Substitutions in a nanobody against a DUF4404 family protein

The target is a DUF4404 family protein from a Verrucomicrobiota bacterium: MRLSFIRELRQTMIQETIKQIESRIENSESLPPERRNELLGLLAKLQSETRELAKTHNDQAQSIVGFTQIATHEATRSQRDARLVKLASQGLRQSVEEFEASHPKLAQIVNTISTTLSNSGI

The starting nanobody, numbered sequentially along its chain, is: QVQLVETGGGLVQAGGSLRLSCATSGFISNNYSAGWYRQAPGKERELVASIYRPGIRIYADSVKGRFTISRDNAKNTISLEMNSLKPDDTAVYYCNIDRLGPEDETNWGQGTQVTVSS

The predicted pose of the binder on its target:
Amino acid sequence: MRLSFIRELRQTMIQETIKQIESRIENSESLPPERRNELLGLLAKLQSETRELAKTHNDQAQSIVGFTQIATHEATRSQRDARLVKLASQGLRQSVEEFEASHPKLAQIVNTISTTLSNSGI
Amino acid sequence: QVQLVETGGGLVQAGGSLRLSCATSGFISNNYSAGWYRQAPGKERELVASIYRPGIRIYADSVKGRFTISRDNAKNTISLEMNSLKPDDTAVYYCNIDRLGPEDETNWGQGTQVTVSS
Repeated sequence: MRLSFIRELRQTMIQETIKQIESRIENSESLPPERRNELLGLLAKLQSETRELAKTHNDQAQSIVGFTQIATHEATRSQRDARLVKLASQGLRQSVEEFEASHPKLAQIVNTISTTLSNSGI
Repeated sequence: QVQLVETGGGLVQAGGSLRLSCATSGFISNNYSAGWYRQAPGKERELVASIYRPGIRIYADSVKGRFTISRDNAKNTISLEMNSLKPDDTAVYYCNIDRLGPEDETNWGQGTQVTVSS
């Protein structure tokens, strides 16, 4: 299988997941506009960092964006459950732990997203 | 609209095992998160386990290492393997599916009773 085909598949999956998260945020009535804009900016950075990570650690890159999607979904529900947001945010932070030394920018972006989502809806 | 039916509940001794199954009436794609929740008398419904895509599973702290969630999209089923059961696991267990889209789209089953005797 050619490396260029594998790279395109990985990039497409990450891009599609990020677009779904952005759509959820843009349609959320629970987020103040300032918080929405902050999250959208962080997601653009996350997309760049996870696409780079996917070149060598695709399964982990897919997990990071998938946990971001779950955490975002739980944080933006009409009937938000703080315990679920906490568990999902914890899963998101844990998904990037092994990369804190090797990919510190990615870890910082993920932790900032996690913190921002935990403070959403207030 | 997707309908969900839970099976596999019952009475079991502490330390025992049960396997819950949730049959769905419609096709489940990768854009759905599936989960098991439980509610004991006088308590709020709480997450037990959730599964989205391969490698994305969330467990409540109280069940980590004892329970395993799985899904089989080809069979439209969601399963919860429960081992080392404790009396505190006694509850009505509900499965749900949640479409991960721009709006809230959550479907719930009717629940199955799990009773763990000491």

All structures and binding effects here are computed predictions, and none has been measured in an experiment.

Q: What does G55->T in the binder's CDR2 do to the starting design?

A: Predicted affinity falls sharply. G55 only grazes target S63 and F67, and threonine makes no stable contact. So small a loss explains little, but the loop may need glycine's backbone freedom. The starting design remains the incumbent.

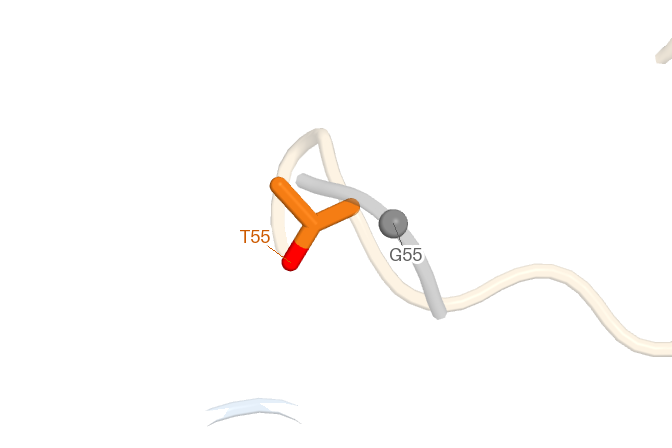
G55->T, with no target residue near enough to draw; close-ups show old side chains in gray, new ones in orange and target residues in blue. Throughout, dashed lines are the polar contacts of just the one model drawn; only those that persist from model to model count as bonds in the text.

Q: How does G101->H in CDR3 fare?

A: It ranks far worse and is dropped. The backbone of G101 hydrogen-bonds to target R24, whereas the histidine design cannot be placed reliably on the target. This part of the loop may have no room for a side chain.

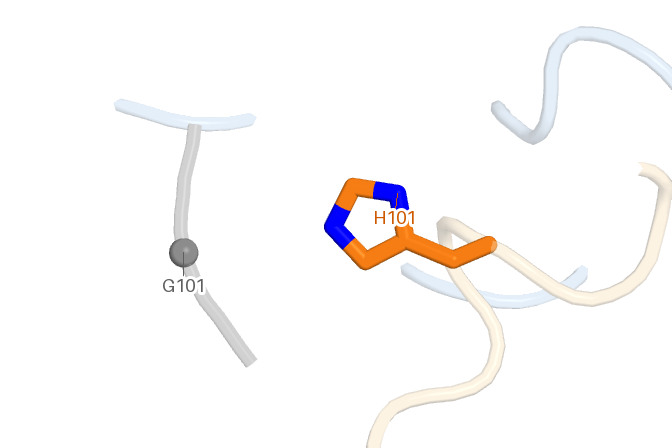
G101->H laid onto the incumbent's pose, with no target residue within drawing range.

Q: What about N31->H in CDR1?

A: Computed binding goes down, so N31 stays. Asparagine has no lasting target contact here. Histidine brushes target Q20, but binder Y52 stops nestling against target Q69, which may cost more than that light touch returns.

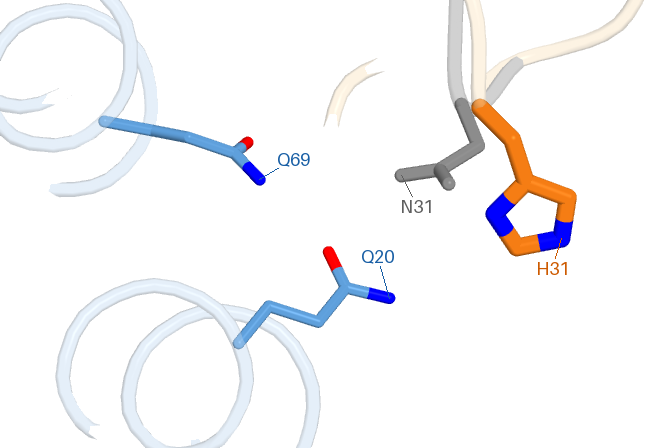
N31->H with target Q20 and Q69.

Q: What follows from lengthening a CDR3 acid with D98->E?

A: The substitution is predicted to diminish binding greatly and is discarded. Both acids hydrogen-bond to target H73, form a salt bridge with R77 and sit near the like-charged E74. Glutamate also leans on H73, and binder N31 gains a hydrogen bond to target Q20, but binder L100 loses target I70. The longer acid may disturb nearby packing while leaving the repulsion unrelieved.

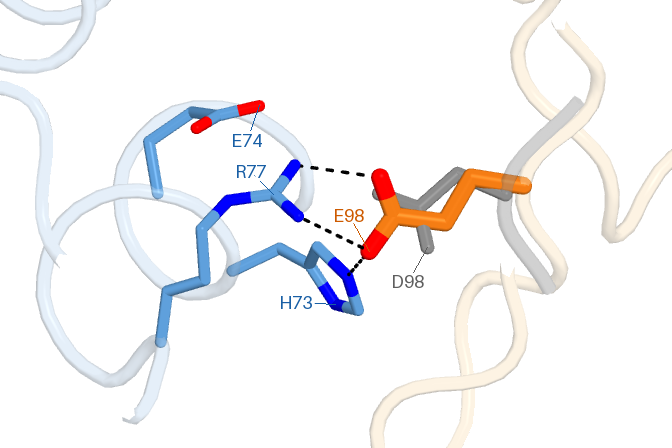
D98->E with target H73, E74 and R77.

Q: How do R53->H in CDR2 and R99->H in CDR3 perform together?

A: The design ranks much worse, and both arginines stay. R53's hydrogen bond to target T17 gives way to a faint contact with M13, while position 99 skims target H73 either way. Binder N31 gains a hydrogen bond to target Q20, and binder I56 and I58 reach target I70 as L100 leaves it. The lost T17 bond is a plausible cause, though the substitutions cannot be separated.

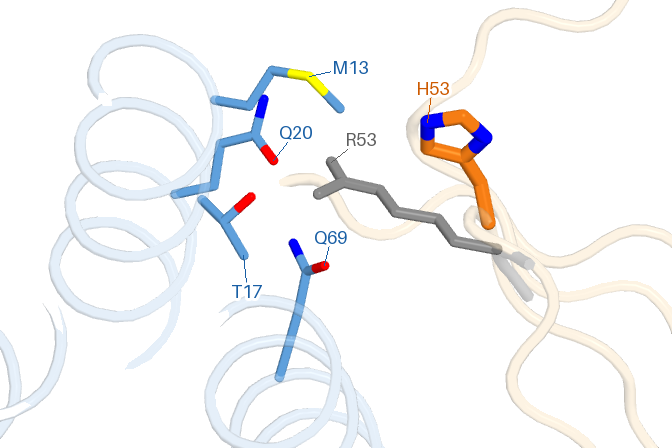
R53->H with target M13, T17, Q20 and Q69.

Q: What does R53->S do on its own?

A: Computed binding drops steeply, and the incumbent stands. Serine holds no target contact in place of the T17 hydrogen bond, and binder L100 again loses target I70. Arginine's long reach and hydrogen-bond donors appear to matter here.

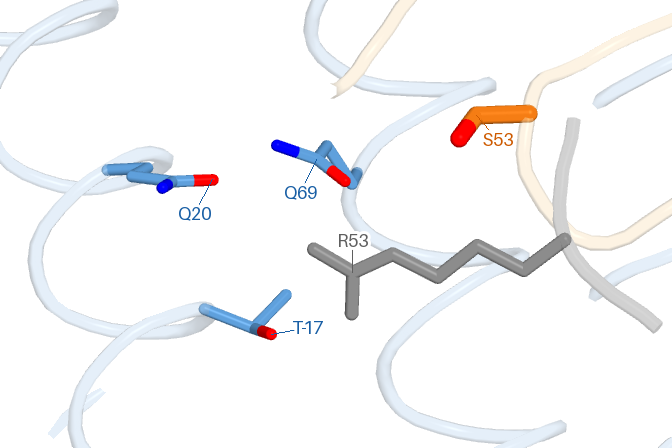
R53->S with target T17, Q20 and Q69.

Q: What is the effect of S33->L in CDR1?

A: It is predicted to boost binding, and this design becomes the incumbent. Serine scarcely reaches target I70, whereas leucine rests against it, and binder I58 now meets I70 too. A larger nonpolar side chain probably helps bury this exposed hydrophobic spot on the target helix.

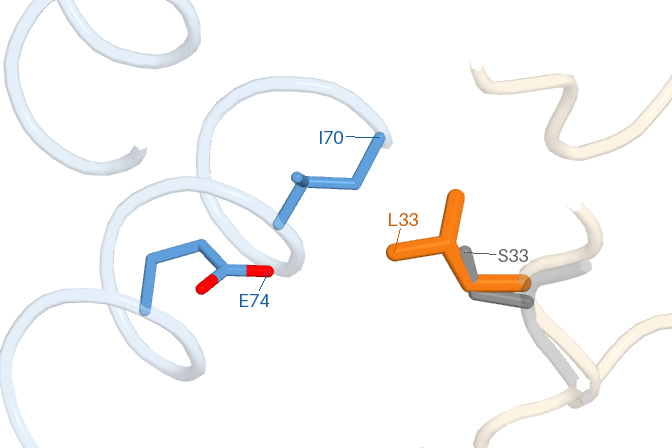
S33->L with target I70 and E74.

Q: With L33 in place, how does N31->D in CDR1 fare?

A: It ranks worse and is set aside. N31's slight contact with target Q20 disappears, and the binder shifts. Binder L33 moves from target I70 to L87, and framework Y37 lies against target R83 and hydrogen-bonds to it. Meanwhile binder L47 loses target L84, and binder I56 loses target G66. The new contacts seem not to repay the old, though why the charge moves the binder is unclear.

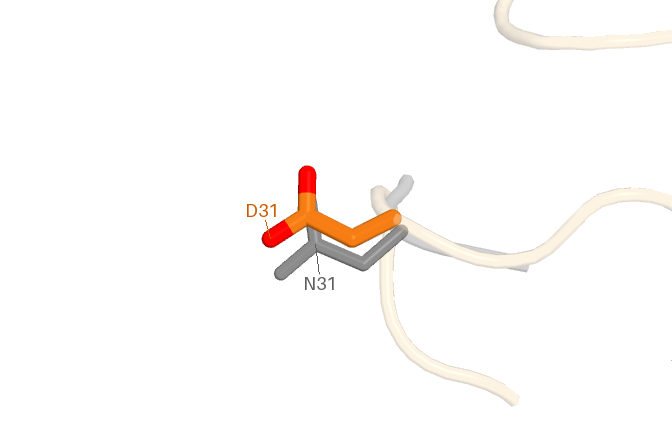
N31->D with the old binder laid onto the new pose and no target residue close enough to show.

Q: What happens with L33->D in CDR1?

A: Predicted affinity falls, so leucine is kept. Aspartate gives up the packing against target I70 and brings a negative charge near target E74, while binder I58 loses target L87. Trading a hydrophobic contact for repulsion is the likely cost.

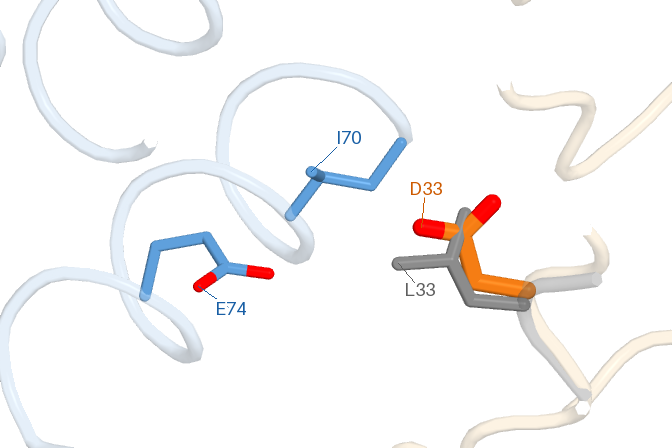
L33->D with target I70 and E74.

Q: How does the interface respond to I58->Y in CDR2?

A: The design ranks far below the incumbent and is dropped. Isoleucine sits among target F67, I70, L87 and A88, a nonpolar patch spanning neighboring helices. With tyrosine the predicted placement is unreliable, perhaps because the bulky ring and its hydroxyl do not fit that patch.

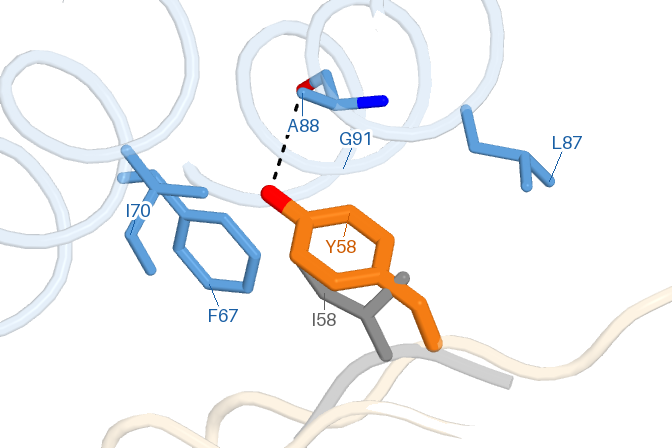
I58->Y with target F67, I70, L87, A88 and G91.

Q: What does R53->Q in CDR2 bring?

A: It brings a large fall in predicted affinity, and R53 stays. Glutamine can donate hydrogen bonds, yet it keeps neither the one to target T17 nor any other stable contact. Polarity without arginine's length or charge seems insufficient.

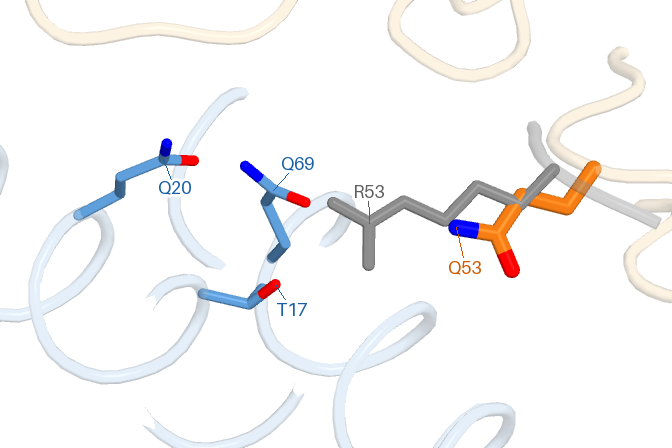
R53->Q with target T17, Q20 and Q69.

Q: What about R53->K in CDR2 combined with D104->N in CDR3?

A: Computed binding goes down markedly, and neither is kept. Lysine retains the positive charge but loses the bond to target T17. D104 forms a salt bridge with target R24 and hydrogen-bonds to the side chain and backbone of target S78, while asparagine manages only a hydrogen bond to R24. Either substitution, or both, could be responsible.

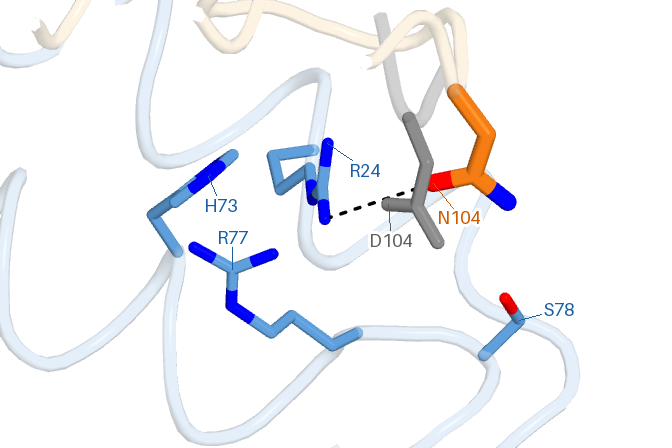
D104->N with target R24, H73, R77 and S78.

Q: How does P102->G in CDR3 compare with the incumbent?

A: It ranks worse, so proline remains. Glycine keeps this position's backbone hydrogen bond to target R24 but loses proline's contact with target N27. Binder G101 and E103 also lose their backbone bonds to R24, suggesting that the rigid proline holds its neighbors in position.

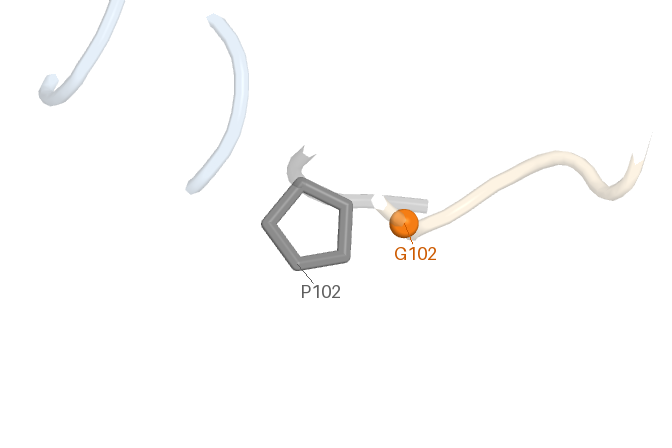
P102->G with the old binder laid onto the new pose and no target residue near enough to draw.

Q: What results from pairing D98->Q and L100->M in CDR3?

A: Predicted affinity rises, and the design with both becomes the incumbent. Glutamine gives up the salt bridge to target R77 and lies against that residue instead, with no charge to repel target E74. Methionine covers target Q69 and H73 as leucine did. The backbones of binder R99 and G101 gain hydrogen bonds to H73, and binder D104 settles against R77. Relieved repulsion and a better-seated loop may both help, but neither substitution can be credited alone.

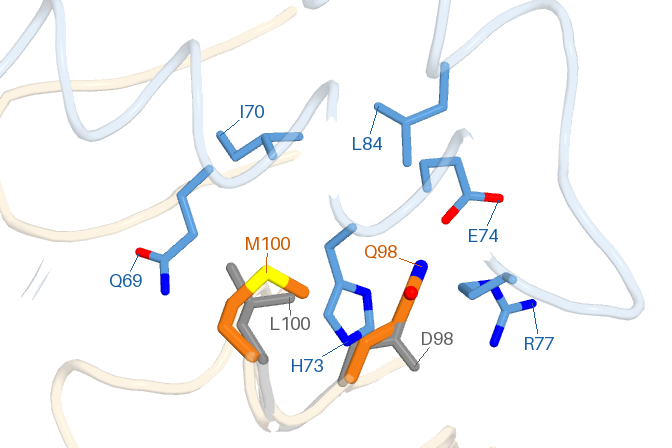
D98->Q and L100->M with target Q69, I70, H73, E74, R77 and L84.

Q: What does M100->F do in this CDR3?

A: It is predicted to diminish binding severely, and M100 is retained. The binder adopts a different pose, with phenylalanine against target G41, A44 and K45 instead of Q69 and H73. The original site may accommodate an aliphatic chain more readily than a rigid ring.

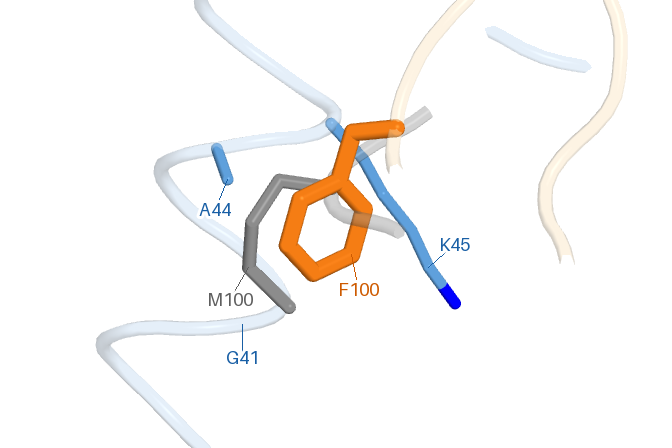
M100->F with target G41, A44 and K45, the old binder laid onto the new pose.

Q: How do I56->S in CDR2 and G101->N in CDR3 fare together?

A: The pair ranks far worse and is discarded. In the incumbent, I56 covers target S63, G66 and F67, and G101's backbone hydrogen-bonds to target H73. The new design has no trustworthy placement. Serine offers less nonpolar surface, and asparagine may crowd the loop as histidine seemed to, but their shares are unknown.

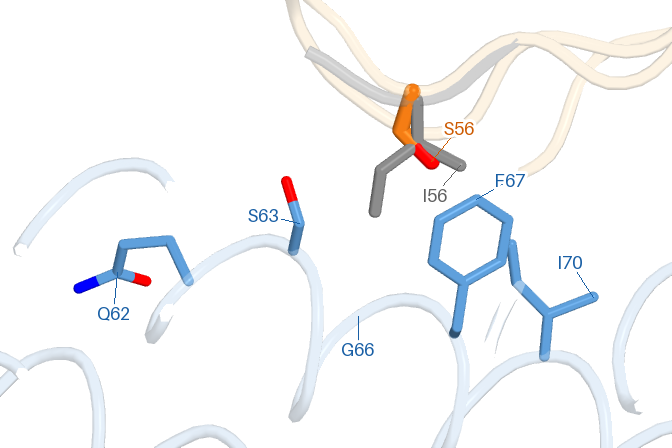
I56->S laid onto the incumbent's pose, with target Q62, S63, G66, F67 and I70.

Q: What comes of L33->V in CDR1 with E103->Y in CDR3?

A: Computed binding goes down a long way, leaving the incumbent unchanged. The shorter valine loses target I70 and only brushes H73. Tyrosine trades a backbone hydrogen bond to target R24 for packing and a hydrogen bond with N27. Binder Y52 leaves target Q69 to bond with E74, binder R53 bonds to Q69, and binder I58 loses target F67. Weaker hydrophobic packing may contribute, though neither substitution is isolated.

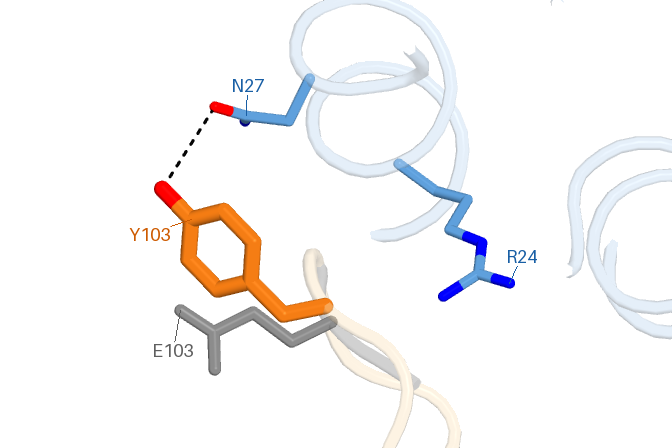
E103->Y with target R24 and N27.

The best design overall carries S33->L, D98->Q and L100->M, ranks far better than the start and has a confidently predicted interface: QVQLVETGGGLVQAGGSLRLSCATSGFISNNYLAGWYRQAPGKERELVASIYRPGIRIYADSVKGRFTISRDNAKNTISLEMNSLKPDDTAVYYCNIQRMGPEDETNWGQGTQVTVSS

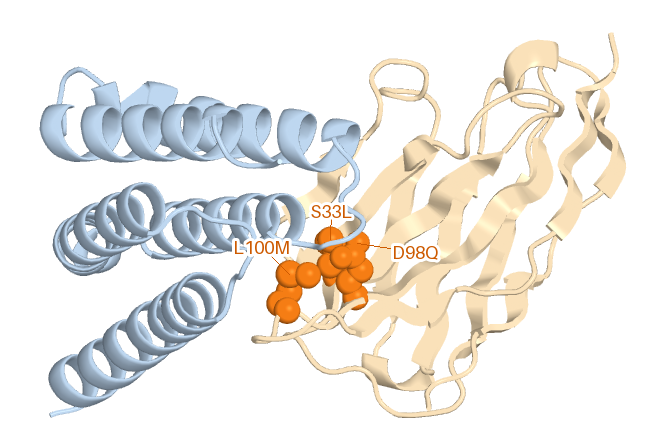
The final complex, with the target in pale blue, the binder in pale orange and side chains that differ from the start as orange spheres.

The predictions favor a binder that covers the target's nonpolar helical surface with aliphatic side chains: L33 on target I70, I56 on S63, G66 and F67, I58 on F67, I70, L87 and A88, and framework L47 on L84. Beside these, binder Y52 lies across target G66, Q69 and I70 and hydrogen-bonds to Q69, while arginine is the only residue tried at 53 that bonds to target T17.

In CDR3, they favor neutral Q98 against target R77 together with flexible M100 against Q69 and H73. The backbone from R99 to E103 hydrogen-bonds to target H73 and R24, apparently helped by a small G101 and a rigid P102. The acidic D104 engages target R24 and S78, and T106 bonds to R77.

The predictions disfavor an acid at binder position 33 or a longer one at 98, both near target E74, as well as aromatic rings at 58 or 100, histidine or aspartate at 31, and the replacements tried for the glycines at 55 and 101.